# Substitutions in an antibody Fv against anthranilate synthase

Target, anthranilate synthase (possibly a single domain): MRAFEGTAILGVCLGHQAINLAYGGTINRTAPVHGKASEIFHDGRGIFRGLQSPLKGGRYHSLAVEDLAPPLRITATTSDGVVMGVRHRSLPVEGVQFHPESVLTPEGKRLIANWLEGLGR

Starting Fv: VH: QVQLVQSGAEVKKPGASVKLSCKASGFNFSRRIMSWVRQAPGQGLEWMGEILAIVDYINYAQKFQGRVTITADTSTSTAYMELSSLRSEDTAVYYCARTRRIRRDSDSDRYNIYLDSWGQGTLVTVSS VL: DIQMTQSPSSLSASVGDKVTITCHASQGISNLLAWYQQKPGKAPKPLIYAADNLQSGVPSRFSGGGSGADYTLTISSLQPEDFATYYCQQSKSYPWTFGQGTKVEIK

Backbone model:
């Protein structure tokens, strides 16, 4: 992780979980989701700016963030509180549990565009 | 056991504001959507808006946009609703309620939304 | 906004009667409908979600039906405690809207 301290990072699915682990959080098993869309409620900031809330996000996972690492904040959840996104409070590090690249995520290209625009700053 | 306990009745003059509270217990407050609904005397129910506190998601019914402010304090598990520029037609019982979103079928993209737990209601009377 | 219209506005029935309340949406709502019971001076209580799913703890004499734009709530054998006003609610699109209510009186 020290090799990436000056690097912008967007973690997707496993990468989202890895960000939480690297900063001292935990992951645990959740009810498995195999190729289904969920409504993803989000904070409308960062990668989510200008996107509708909720948005549909494709999910393919059996693990999820359990204890959030202290330097991270939750940026997205399902309506029943499963963590779907995190952002570092000060570093350009974000993660999402859902798949922006999936056909089940119609706003996914816009989310990626928001990420890339943030790097140009 | 889920409980939603609302603040007491209020009497206000036209033009004033009111801020109501709704203290939640028995569930993870910050991770559940909370709604505000009102009912004028002898009238039906009117959805005003909702909040999901953990991500600062807020959605208002267009009718109330600009007059209503919905907030939450996660440290006290309390939702708030403030209604400004009060008129006599704002006289109503105001309810907070927990919103449930549930899929009917495993392959459905559609969520059924309903209010599964309600506070006891707060009467706001607006009179000169 | 999706308008919800209930029929009848009120009815009187005897204990043991079958009661049917209808709810008409101004457009199809794909079974995204809930029913609530409200007794005088009390908050509404959910009865049915997704048009025909009974909420936990609700007696089996209550049932929901319908599709498209037209839905029903049925009480198969009216009991004294069913004296209340009933509301339907759509969740197809924001804002969530309710029917004007149906008052059921026991005769």
């Amino acid at each position: 992780m020290r090799a990436f301290e000056g690097t912008a990072i967007l973690g997707v699915c496993l990468g989202h979980q890895a960000i939480n682990l690297a900063y001292g959080g935990t992951i645990n098993r959740t009810a498995p989701v195999h190729g289904k869309a969920s409504e993803i409620f989000h904070d409308g900031r960062g990668i989510f700016r200008g996107l509708q809330s909720p948005l549909k996000g494709g999910r393919y996972h059996s693990l999820a963030v359990e204890d959030l690492a202290p330097p991270l904040r939750i940026t997205a959840t399902t309506s029943d509180g499963v963590v779907m996104g995190v952002r570092h409070r000060s570093l350009p590090v974000e993660g999402v549990q859902f798949h922006p690249e999936s056909v089940l995520t119609p706003e996914g290209k816009r989310l990626i565009a928001n990420w890339l625009e943030g790097l140009g700053r | 056991q889920v409980q939603l306990v609302q603040s007491g009745a209020e009497v206000k003059k036209p033009g004033a504001s009111v801020k109501l509270s709704c203290k939640a217990s028995g569930f993870n407050f910050s991770r559940r959507i909370m709604s505000w609904v009102r009912q004028a005397p002898g009238q039906g129910l009117e959805w005003m808006g909702e909040i999901l506190a953990i991500v600062d998601y807020i959605n208002y019914a267009q009718k109330f946009q600009g007059r209503v402010t919905i907030t939450a304090d996660t440290s006290t598990s309390t939702a708030y609703m403030e209604l400004s520029s009060l008129r006599s037609e704002d006289t109503a019982v105001y309810y907070c309620a927990r919103t449930r979103r549930i899929r009917r079928d495993s392959d459905s993209d559609r969520y059924n939304i309903y209010l599964d737990s309600w506070g006891q209601g707060t009467l706001v009377t607006v009179s000169s | 906004d999706i308008q919800m219209t209930q029929s009848p506005s009120s009815l009187s029935a005897s204990v043991g009667d079958k009661v049917t309340i209808t709810c008409h949406a101004s457009q199809g709502i794909s079974n995204l409908l809930a029913w609530y019971q409200q007794k005088p001076g009390k908050a509404p209580k959910p009865l049915i979600y997704a048009a025909d799913n009974l909420q936990s703890g609700v007696p089996s004499r209550f049932s929901g039906g319908g599709s498209g734009a037209d839905y029903t709530l049925t009480i198969s054998s009216l009991q004294p405690e069913d004296f209340a006003t009933y509301y339907c609610q759509q969740s197809k699109s924001y804002p969530w809207t309710f029917g004007q209510g149906t008052k059921v009186e026991i005769k």

The site centered on the target's strand residues K36 to E39, F41 and I74 to A76, bordered by loops carrying S53 and S79 to G81. VH CDR-H2 covered F41 and I74 to A76, CDR-H1 reached F41, S79 and G81, and CDR-H3 made polar contacts along K36 to E39.

All structures and outcomes here were predicted by computer, and none was measured. Each trial modified the incumbent, the best design so far, and was compared with it. Binder residues carry VH or VL and are numbered sequentially along each chain; residues without a prefix belong to the target.

## 1. VH V55I + VH R101H

VH V55I + VH R101H weakened predicted binding. In CDR-H2, VH V55 had nestled against F41, H42, D43, T75 and A76. In CDR-H3, VH R101 had formed a salt bridge with E39 and lain against F41 and S79. The variant could not be placed reliably. Isoleucine may crowd a snug spot, and histidine is shorter than arginine and mostly uncharged, but either could have been responsible.

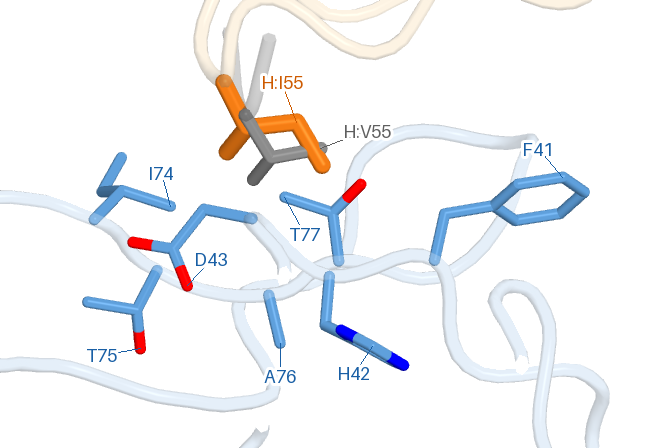
VH V55I near F41, H42, D43 and I74 to T77, with the old side chain gray, the new one orange and target residues blue. These views use one predicted model apiece and draw its polar contacts as dashes; the text follows the consensus of the predictions, so the two can differ.

## 2. VH Y111W

For VH Y111W, the predicted consequence was poorer binding. This CDR-H3 tyrosine had rested on E39 and hydrogen-bonded to its backbone. With tryptophan, no dependable pose emerged. The larger ring, lacking a hydroxyl, may fit this stretch of strand less well.

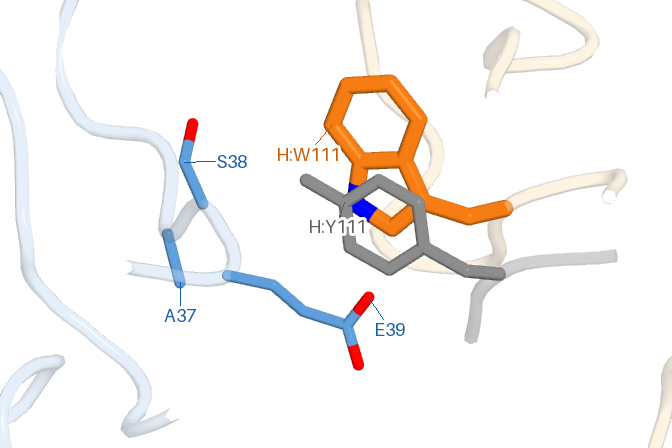
VH Y111W near A37, S38 and E39.

## 3. VH R31L

In the modelled complex, the VH R31L variant bound less favorably than the incumbent. VH R31, in CDR-H1, had touched G81 and hydrogen-bonded to its backbone. The variant's position was uncertain, but leucine's side chain cannot hydrogen-bond, and this loop may prefer a longer residue with a polar tip.

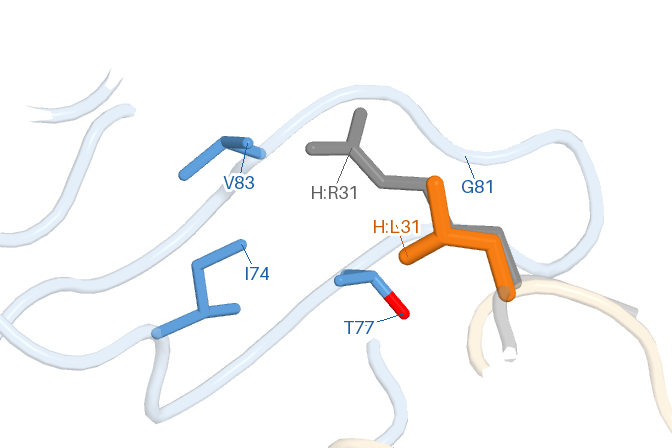
VH R31L near I74, T77, G81 and V83.

## 4. VH R31Y + VL K92E

After VH R31Y + VL K92E, the binder was expected to bind about as before. Tyrosine gave up arginine's hydrogen bond to G81 but lay against both G81 and I74, so added packing may have offset the loss. VL position 92, in CDR-L3, had no lasting target contact with either charge. VH Y111 also lost its hydrogen bond to E39. Neither substitution was carried forward from this trial.

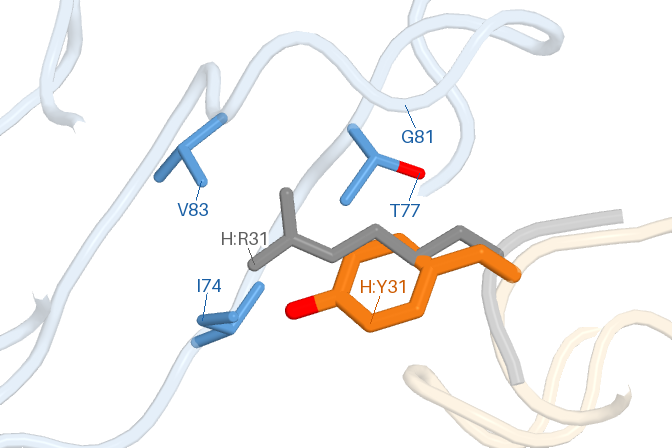
VH R31Y near I74, T77, G81 and V83.

## 5. VH V55Q + VH Y111M

VH V55Q + VH Y111M lowered predicted affinity and left the binding pose unresolved. Glutamine put a longer, polar chain where valine had fitted between F41 and A76. Methionine removed the ring and hydroxyl with which tyrosine had engaged E39. Either could have been costly.

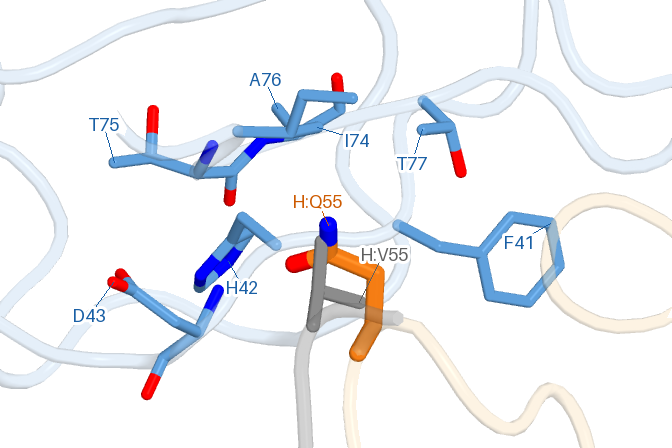
VH V55Q near F41, H42, D43 and I74 to T77.

## 6. VH Y57W + VH D107N

With VH Y57W + VH D107N, computed binding improved, and the pair entered the incumbent. VH Y57, in CDR-H2, had leaned on F41 and S53. Tryptophan kept those contacts, extended to P54 and hydrogen-bonded to the S53 backbone. Its broad ring and NH donor plausibly suit this junction of strand and loop.

In CDR-H3, VH D107 had only grazed K36, and asparagine made no persistent contact. The contacts point toward tryptophan, but neither substitution was tested alone.

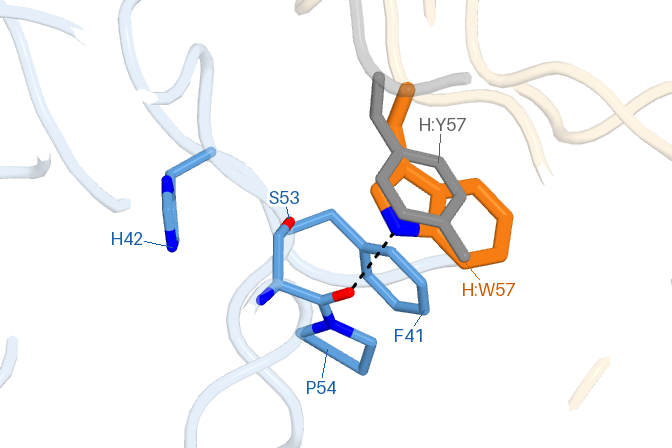
VH Y57W near F41, H42, S53 and P54.

## 7. VH I113V

The VH I113V variant was modelled to bind more favorably and became the incumbent. Neither isoleucine nor valine at this CDR-H3 position stayed in touch with the target, so contacts did not explain the gain. Removing a methyl group may have helped the loop settle.

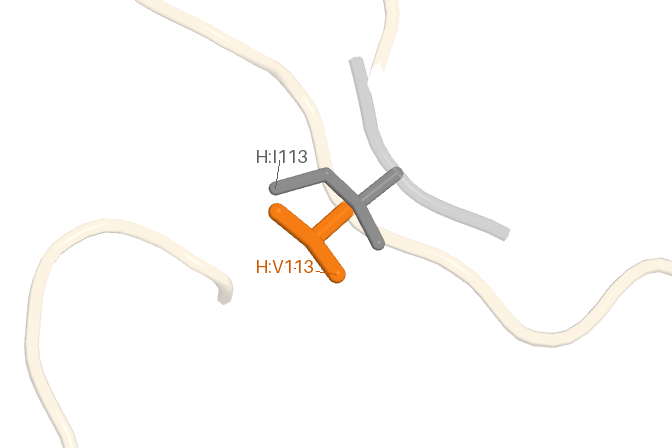
VH I113V, with no target residue close enough to be drawn.

## 8. VH R32P + VH Y111I

After VH R32P + VH Y111I, the binder was predicted to bind far more loosely, with no trustworthy pose. VH R32 had merely brushed S79 and D80, but proline restricts the backbone and could have distorted CDR-H1. Isoleucine could not reproduce tyrosine's hydrogen bond to E39. Their separate costs remained unknown.

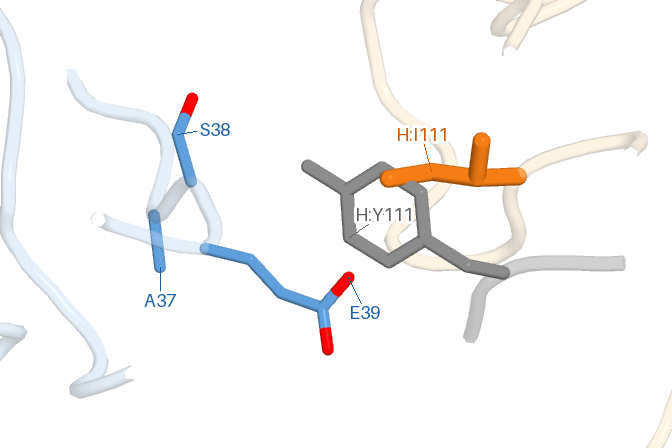
VH Y111I near A37, S38 and E39.

## 9. VH S106E

VH S106E had little effect on predicted binding and was not kept. In the incumbent, this CDR-H3 serine only skimmed K36. Glutamate packed against the lysine, but no salt bridge appeared. Opposite charges on exposed, flexible side chains often gain little over their interactions with water.

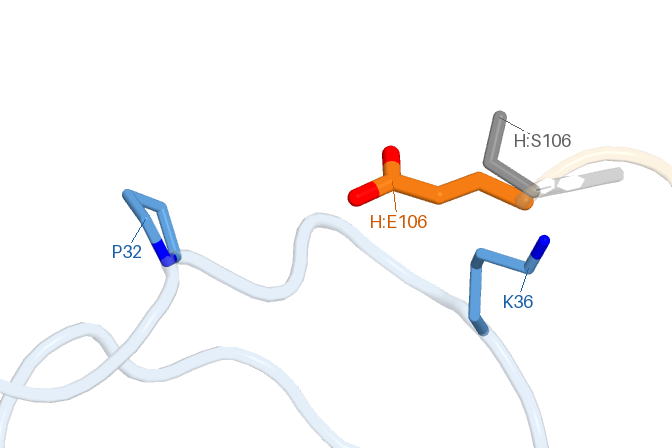
VH S106E near P32 and K36.

## 10. VH I33T + VH V55I

The prediction for VH I33T + VH V55I was much worse binding, and the variant found no convincing placement. VH I33, in CDR-H1, and VH V55 had both pressed on F41. Threonine made one position smaller and more polar, while isoleucine enlarged the other. Together they may have spoiled the hydrophobic fit around the ring.

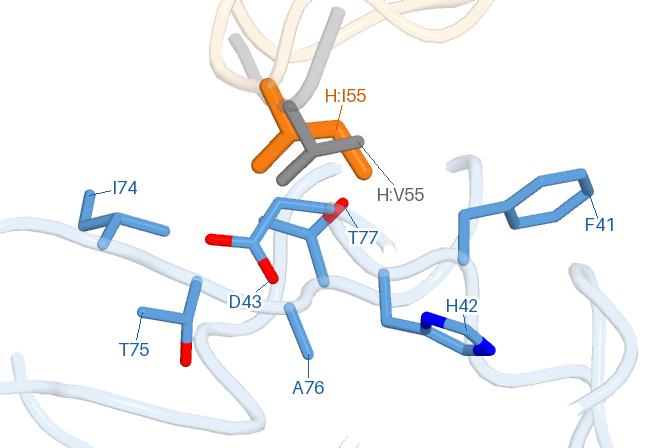
VH V55I near F41, H42, D43 and I74 to T77.

## 11. VH Y111F

In the model, the VH Y111F variant bound less favorably than the incumbent. Phenylalanine still rested on E39, but the hydrogen bond to its backbone was gone. Because only the hydroxyl had been removed, this suggested that the ring alone did not account for tyrosine's value.

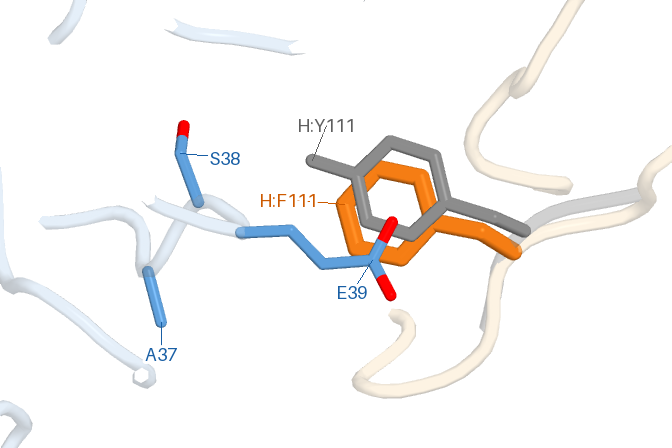
VH Y111F near A37, S38 and E39.

## 12. VH R32H + VH R103P

After VH R32H + VH R103P, the binder was expected to hold more loosely. Histidine, like arginine, made only glancing contact with S79 and D80. In CDR-H3, VH R103 had hydrogen-bonded to S38 and the A37 backbone, whereas proline did not engage the target.

VH S106 gained packing on K36, and VH S108 gained packing and a hydrogen bond to the A37 backbone, evidently without making up the deficit. Losing VH R103 was the likelier cause, though it was not isolated.

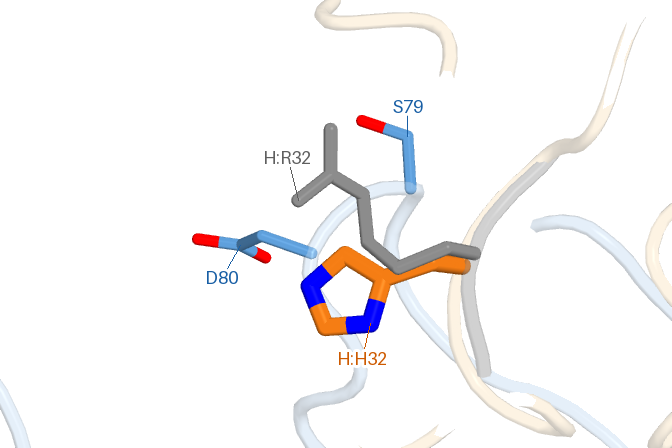
VH R32H near S79 and D80.

## 13. VH Y111K

VH Y111K weakened computed binding. Lysine lay against E39 but lost tyrosine's backbone hydrogen bond and formed no salt bridge. New packing of VH D109 on K56 did not rescue it. A nearby positive charge apparently could not replace a rigid ring with a hydroxyl.

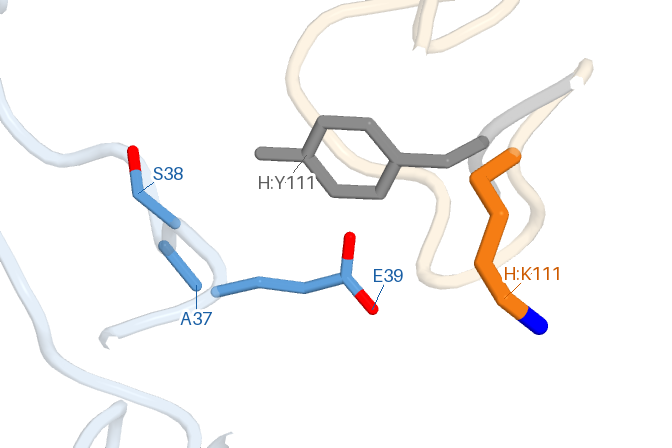
VH Y111K near A37, S38 and E39.

## 14. VH I33T + VH I54L

For VH I33T + VH I54L, predicted binding worsened sharply, and no pose could be trusted. VH I33 had contacted F41, and VH I54, in CDR-H2, had contacted I74. Leucine keeps isoleucine's size but moves its branch away from the backbone, which may alter the fit. Both pairs containing VH I33T fared very poorly, casting suspicion on threonine without separating it from its partners.

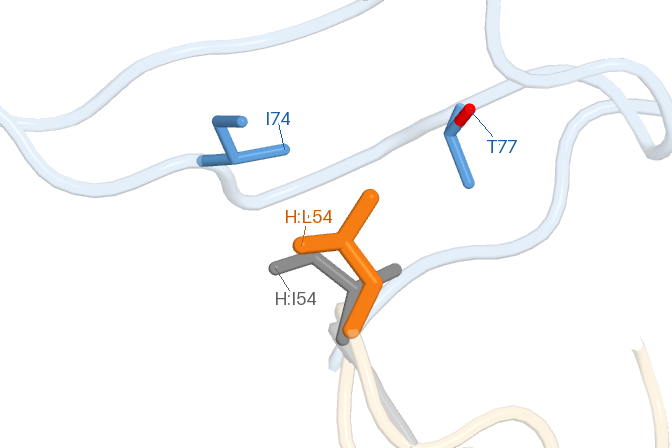
VH I54L near I74 and T77.

## 15. VH V55R + VH R101V

The VH V55R + VH R101V variant was modelled to bind far less favorably, and its orientation was unclear. Arginine brought bulk and charge to valine's close-packed position, probably too much despite the neighboring D43. Valine at VH 101 could not form the salt bridge with E39. Either might have disrupted the interface.

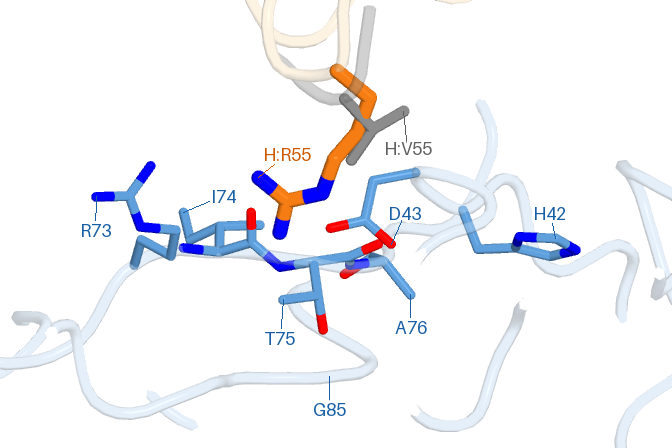
VH V55R laid onto the earlier design's pose, near H42, D43 and R73 to A76.

## 16. VH I54V + VL K92E

After VH I54V + VL K92E, the binder was predicted to bind more tightly, and both substitutions were kept. The smaller valine preserved contact with I74 and may have made room for VH V55, which now reached I74 too. VH S106 regained the backbone hydrogen bond to K36 seen in the starting design, while VH Y111 lost its bond to E39.

VL E92 again stayed clear of the target. It had accompanied an unchanged outcome in trial 4, which hinted that valine mattered here, although an indirect effect of the charge reversal remained possible.

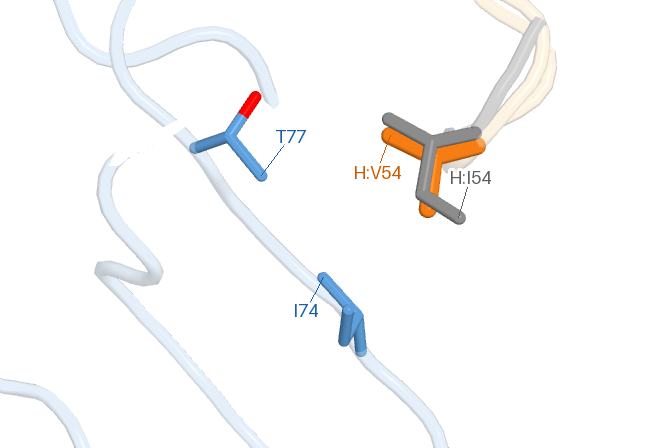
VH I54V near I74 and T77.

## The best design

The last incumbent carried VH I54V + VH Y57W + VH D107N + VH I113V + VL K92E. Its predicted binding was far better than that of the starting Fv, and its interface was modelled with moderate confidence.

Final Fv: VH: QVQLVQSGAEVKKPGASVKLSCKASGFNFSRRIMSWVRQAPGQGLEWMGEILAVVDWINYAQKFQGRVTITADTSTSTAYMELSSLRSEDTAVYYCARTRRIRRDSNSDRYNVYLDSWGQGTLVTVSS VL: DIQMTQSPSSLSASVGDKVTITCHASQGISNLLAWYQQKPGKAPKPLIYAADNLQSGVPSRFSGGGSGADYTLTISSLQPEDFATYYCQQSESYPWTFGQGTKVEIK

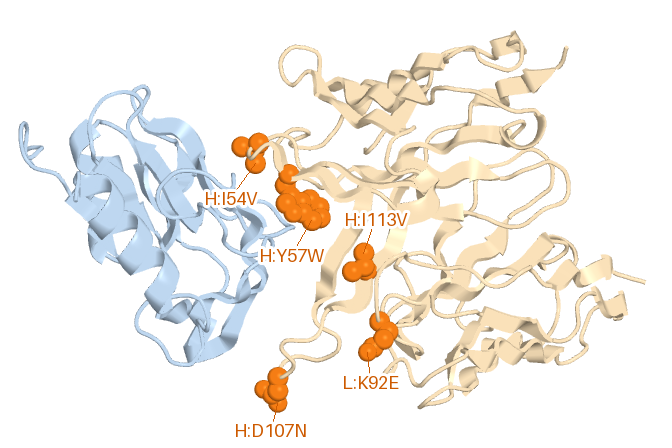
The whole final complex, with the target pale blue, the binder pale orange and side chains that differ from the start as orange spheres.

## What this target wants from a binder

The predictions favored a close hydrophobic fit around F41 and I74, supplied by VH I33, VH L52, VH V54 and VH V55. Beside it, VH W57 offered a broad ring that reached P54 and hydrogen-bonded to S53. Every variant with a larger residue at VH 55 or threonine at VH 33 fared worse, although all carried a second substitution.

Along the target's polar strands, the favored design used long charged side chains and hydrogen bonds: VH R101 with E39, VH R103 with A37 and S38, and VH S106 with K36, plus a salt bridge from VH D109 to K56. Tyrosine remained the preferred residue at VH 111, even though its hydrogen bond was absent from the final model. At VH 31, arginine suited the G81 loop, and tyrosine appeared tolerable in a pair.

The predictions argued against leucine at VH 31, replacing VH Y111, removing the arginines at VH 101 and 103, and proline at VH 32 or 103, with the arginine and proline evidence coming only from pairs. Adding a charge merely because its opposite lay nearby brought no predicted gain, whereas valine at VH 113 helped without a steady target contact.